# Side-chain swaps in a minibinder against a bacterial polyketide cyclase

Target, a bacterial polyketide cyclase: MSGHVDNEILIDAPLELVWRMTNDVPSWPDLFDEYAEATVLEERDGTVYFRLALHPDADGKVWSWVSARTPDETTHTVRSHRVETGVFKYMSIFWEYLPADAGVRMRWVQDFEMKPGLPVDDATMTARMNGNTRRQLELIKGKVEAAARDRSAVR

Starting minibinder, 68 residues: MTLEEKFEAYLGKLSEGYQALIRKFFEENPAARRRFLRIFQEALDKGDEDKAAEVFPEFYQILQEASL

The site centred on a pocket lined by target W28, F32, Y35, L52, I93, W95 and W108, which held the binder's C-terminal tail. Binder helices 2 to 4 met the target's D57–W63 and G117–D121 loops, its V87/F88 patch and the helix carrying M125 and R128. Every structure and outcome here was computed, and none was measured.

## The G117–D121 loop and the pocket

The starting design served as the first lead. One variant paired R35D with S67L. Binder R35, in helix 3, had formed a salt bridge with target D121, while S67 in the tail had hydrogen-bonded to target E34 and Q110. Under these swaps, predicted affinity went down. No reliable pose emerged, but an acid facing D121 or the loss of the serine hydroxyl could have been responsible.

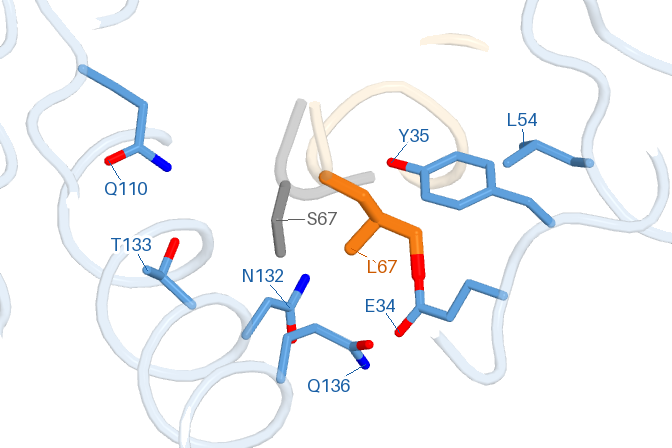
S67L near target E34, Q110 and N132, with the old side chain gray, the new one orange and target residues blue. In every panel, a dashed line is a polar contact in that particular model; the description keeps to bonds found in a majority of the models.

I62L and L63D changed helix 4, where I62 had nestled among target V87, M114, L118, P119, V120 and M125, and the L63 backbone had bonded to target R128. In our computational screen, the pair was predicted to weaken binding. The binder could not be placed with confidence. Leucine may have fitted the nonpolar hollow poorly, or aspartate may have destabilized the helix.

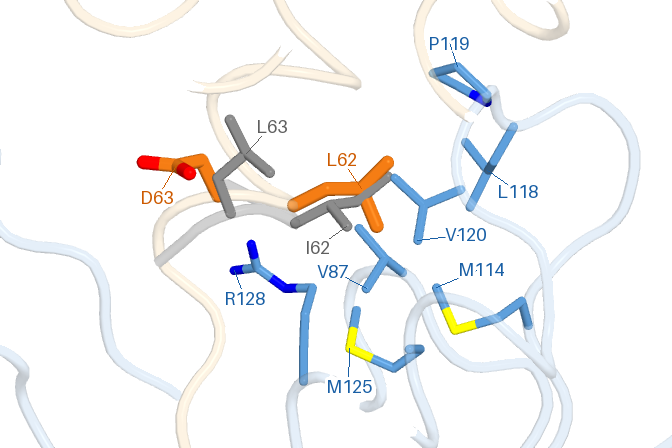
I62L and L63D with target V87, M114, M125 and R128.

I39L altered a helix 3 contact with target P119, and came with L63Y at the position bonded to target R128. Against the current lead, these swaps were predicted to make a poorer binder. The pose was too uncertain for contacts to explain why.

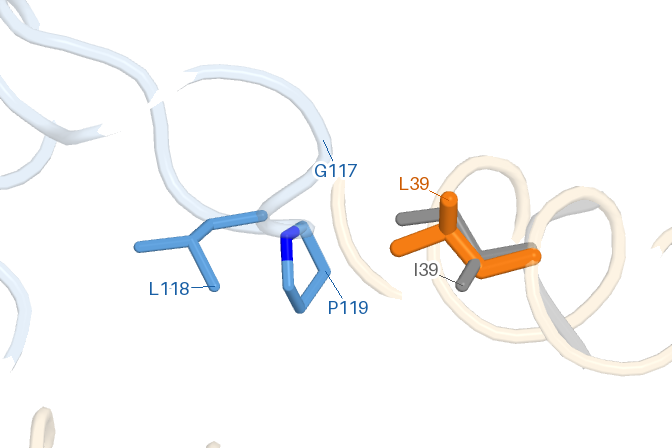
I39L, laid onto the earlier design's pose, beside target G117, L118 and P119.

L63W, at the same backbone bond, was paired with L68W. The terminal L68 had filled the target's aromatic pocket. The modelled outcome for engagement of the target was essentially no change. Binder W63 added packing against target R128, while binder W68 stayed in the pocket but lost contact with target F32 and L52 and the backbone bond to Y35. Gains and losses may have cancelled.

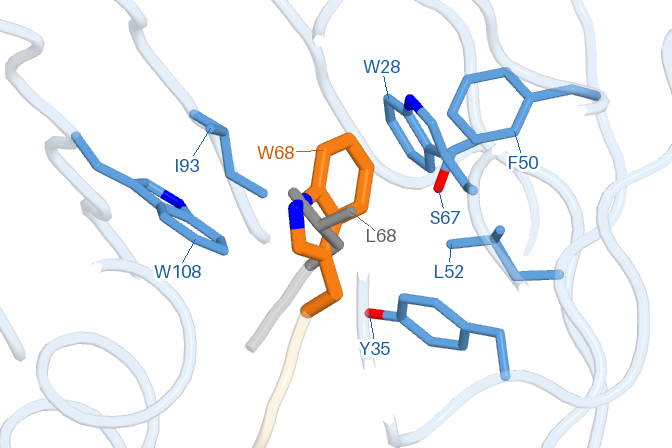
L68W among target W28, Y35, L52, I93 and W108.

Q61M and I62K replaced a glutamine lying against target W63 and V87 and the isoleucine in the nonpolar hollow. It seemed from the prediction that they left affinity lower. There was no dependable pose, although burying a lysine would plausibly be costly. Both variants that altered I62 fared worse, but each carried a second swap.

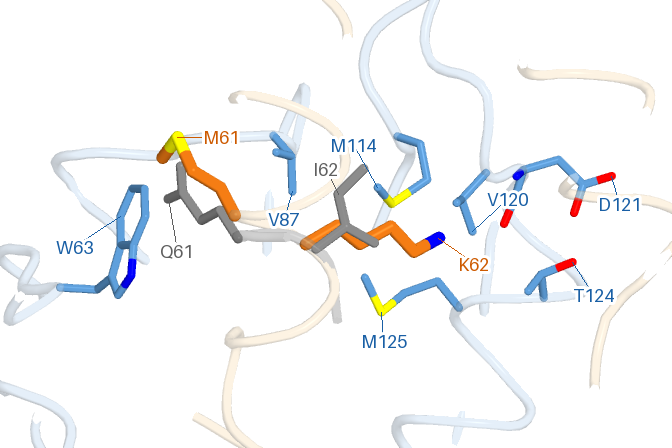
Q61M and I62K with target W63, V87, M114 and M125.

## Helix contacts with the two target loops

Q64H changed a helix 4 residue that had only grazed target L54. The binder bearing it was predicted to stick about as well as the current lead. Histidine brushed target L54 and D57, probably too lightly to matter.

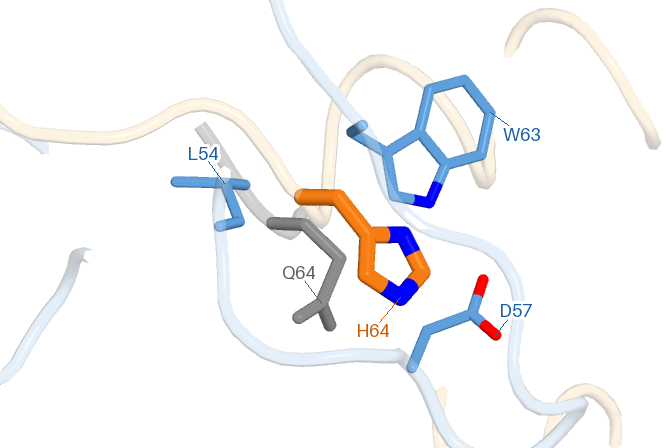
Q64H near target L54, D57 and W63.

F36W enlarged a helix 3 ring that had rested on target P119. Under this swap, computed affinity held steady. Tryptophan kept that contact, while binder Y60 lost its packing against target D57. The larger ring apparently found nothing more to grip.

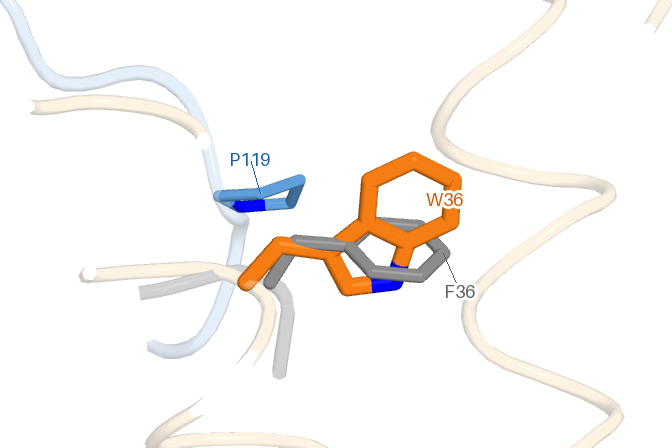
F36W beside target P119.

G17M added a side chain in helix 2, where glycine had just reached target A58. In our screen, it was predicted to leave binding unchanged. Methionine made no lasting target contact, and a new hydrogen bond from binder R35 to the target P119 backbone brought no evident benefit.

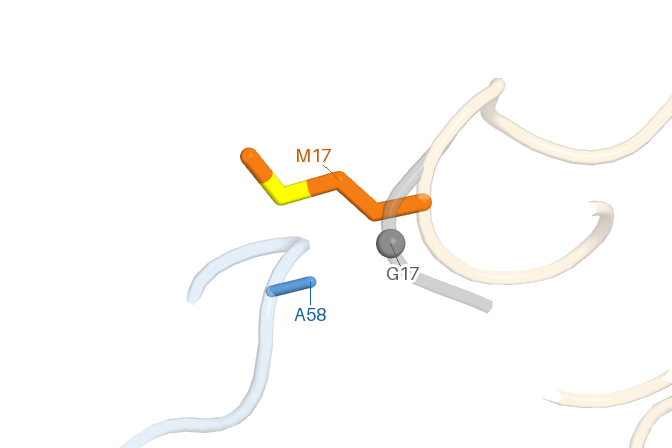
G17M near target A58.

P57I and Q61E both lay in helix 4, where P57 had made no stable target contact and Q61 had leaned on target W63 and V87. Against the current lead, still the starting design, the pair was predicted to make a better binder. I57 remained clear of the target, E61 kept the same partners, and binder R35 gained packing on target V120. Removing a proline may have steadied the helix, though neither swap was tested alone. Both were carried forward.

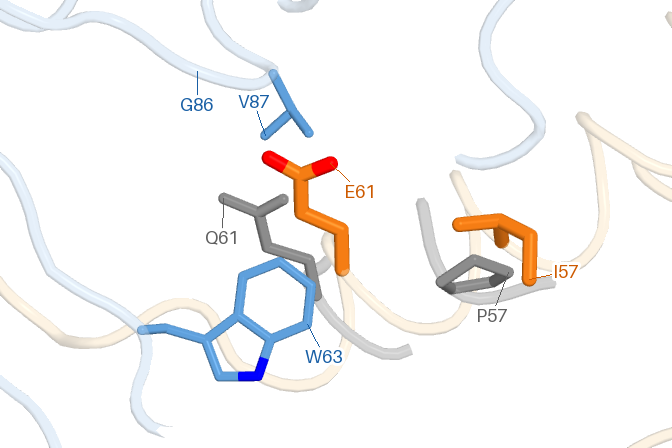
P57I and Q61E with target W63, G86 and V87.

## The tail and the binder's other loops

S15R and S67A replaced two loop serines. S15 had hydrogen-bonded to target D59, and the S67 side chain to target E34. The predicted outcome for engagement was a large loss. R15 merely packed against D59, and A67 kept its backbone bonds but lost the side-chain one. Contacts between binder R35 and the target's G117–D121 loop also rearranged. Small hydroxyl donors probably suited these acidic partners, though the cost could not be divided between the swaps.

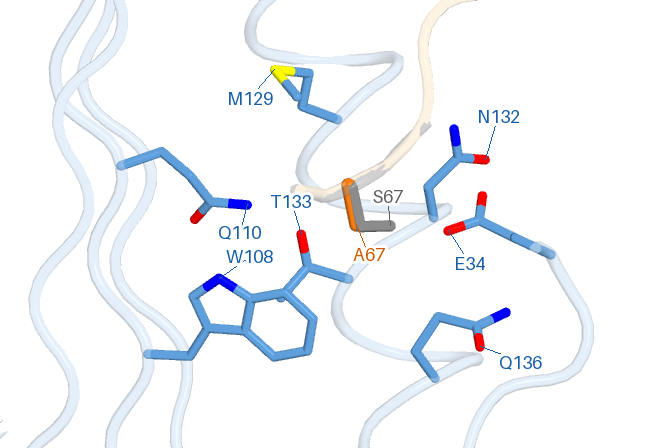
S67A among target E34, W108, Q110 and N132.

E65Q removed the charge from a tail residue that had formed a salt bridge with target R82 and lain against target V87, F88 and M125. It seemed to leave modelled affinity higher, and this variant became the current lead. Glutamine kept the packing and hydrogen-bonded to R82. In such nonpolar surroundings, a neutral amide likely cost less to strip of water than a carboxylate.

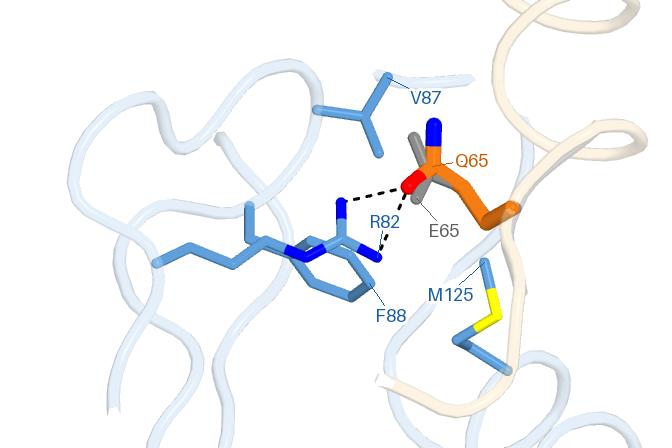
E65Q with target R82, V87, F88 and M125.

N29H changed a loop residue with no regular target partner, and A66L a tail residue touching target E34 and Y35. The binder bearing both was expected to stick about as well as the current lead. H29 skimmed target T124, L66 retained only the E34 contact, and binder L68 lost touch with target W95. The extra bulk apparently offered no net gain, and neither swap was kept.

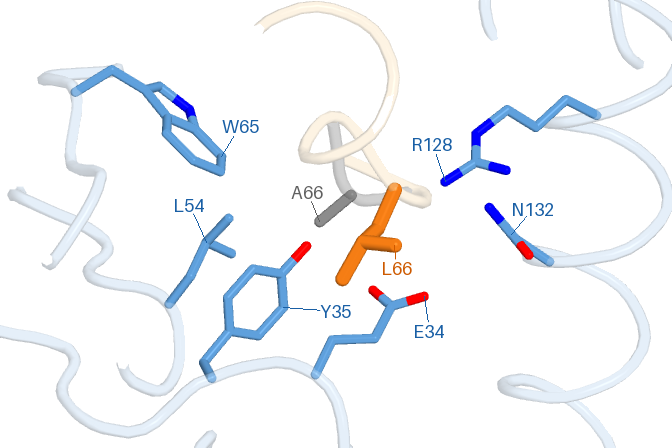
A66L near target E34, Y35, W65 and R128.

## The helices around target W63 and P119

Y60I and Q64H sat one turn apart on helix 4. In the current lead, Y60 had hydrogen-bonded to target D57 and packed against it, and both residues had touched target W63. Under these swaps, predicted affinity went up sharply, and both were carried forward. I60 kept the W63 contact, H64 lay against D57 and W63, and binder Y18 took over the hydrogen bond to D57. Q64H alone had been neutral in the starting design, so the gain may have come from Y60I or from the combination, perhaps because the smaller residue made room for H64 and Y18.

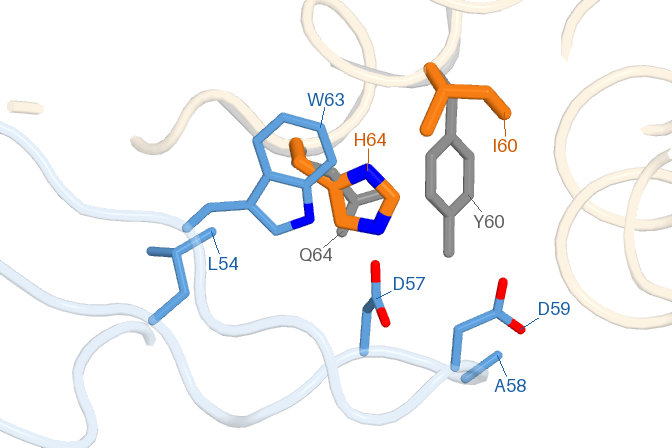
Y60I and Q64H with target L54, D57 and W63.

I39M and V55L lengthened side chains in helices 3 and 4 that had both rested on target P119. In our screen, they were predicted to leave binding much as it was. M39 also reached target G117 and L118, L55 stayed on P119, and binder K51 bonded to the G117 backbone. These extra contacts may have been too peripheral to help.

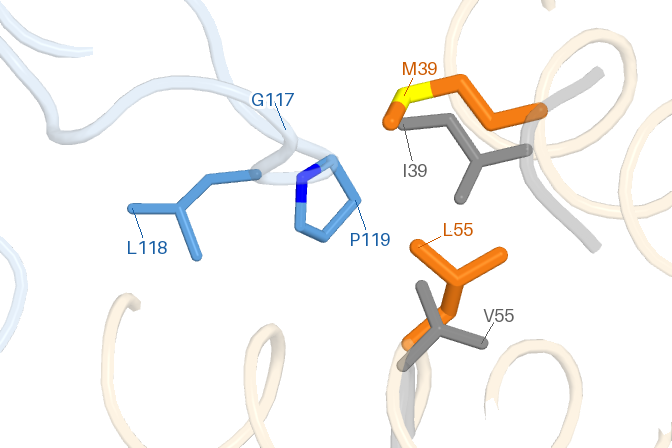
I39M and V55L beside target G117, L118 and P119.

I39M, again at target P119, was then combined with K51R in helix 4, where lysine had scarcely reached target G117. Against the current lead, the result was predicted to be an equivalent binder. M39 spread along the loop as before, and R51 hydrogen-bonded to the G117 backbone. Ordering these flexible side chains may have offset the new contacts. Neither I39M variant was kept.

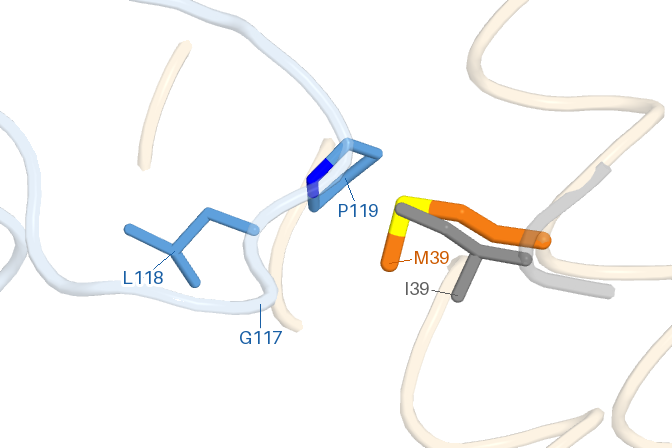
I39M alongside target G117, L118 and P119.

G17I and F36M replaced the glycine that had grazed target A58 and the ring lying on target P119. It seemed that the pair left predicted affinity lower. I17 packed against A58 and M36 stayed on P119, but binder R35 lost its bond to the target L118 backbone and its contact with V120. Since G17M and F36W had been tolerated, the cause may have been a β-branched residue at 17 or the absence of a ring at 36.

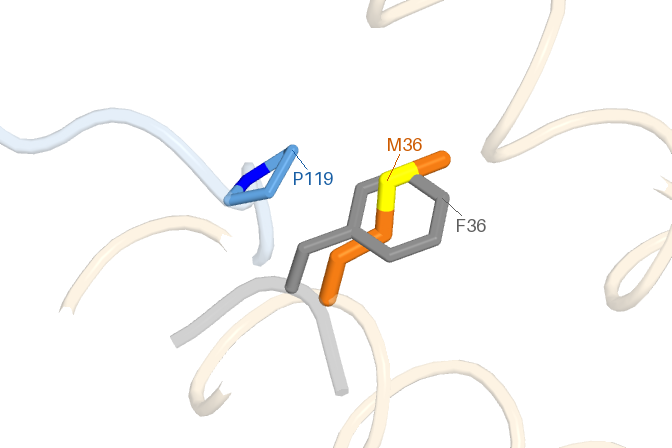
F36M beside target P119.

## The whole interface

The best design carried P57I, Y60I, Q61E, Q64H and E65Q. It was predicted to bind far better than the start, with a confidently modelled interface.

Final sequence: MTLEEKFEAYLGKLSEGYQALIRKFFEENPAARRRFLRIFQEALDKGDEDKAAEVFIEFIEILHQASL

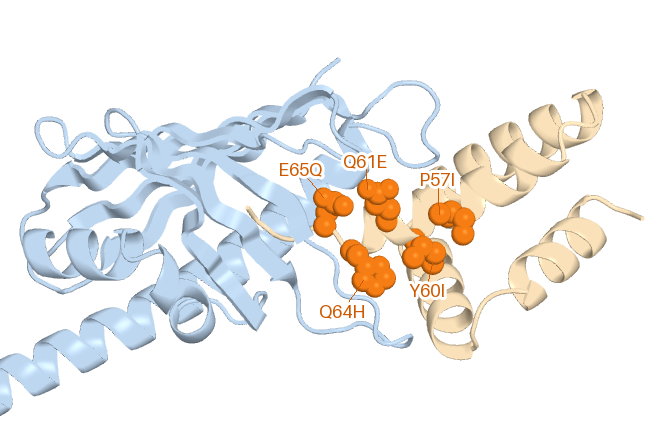
The final complex, with the target pale blue, the binder pale orange and side chains that differ from the start as orange spheres.

The predictions favored a binder with two aliphatic anchors: L68 in the aromatic pocket, and I62 in the hollow formed by target V87, M114 and M125. In the tail, they preferred neutral Q65 to an acid opposite target R82. The best design also kept small hydrogen-bond donors, S15 and S67, facing target D59 and E34.

On helix 4, the favored pairs were I57 with E61, and I60 with H64 against target W63, leaving binder Y18 to bond with target D57. Around target P119, binder R35, an aromatic residue at 36 and nonpolar residues at 39 and 55 sufficed, and longer side chains brought no predicted gain.

The cautions all came from paired swaps. The predictions argued against replacing I62, losing both serines, placing an acid at 35 or 63, and combining I39L with L63Y or G17I with F36M.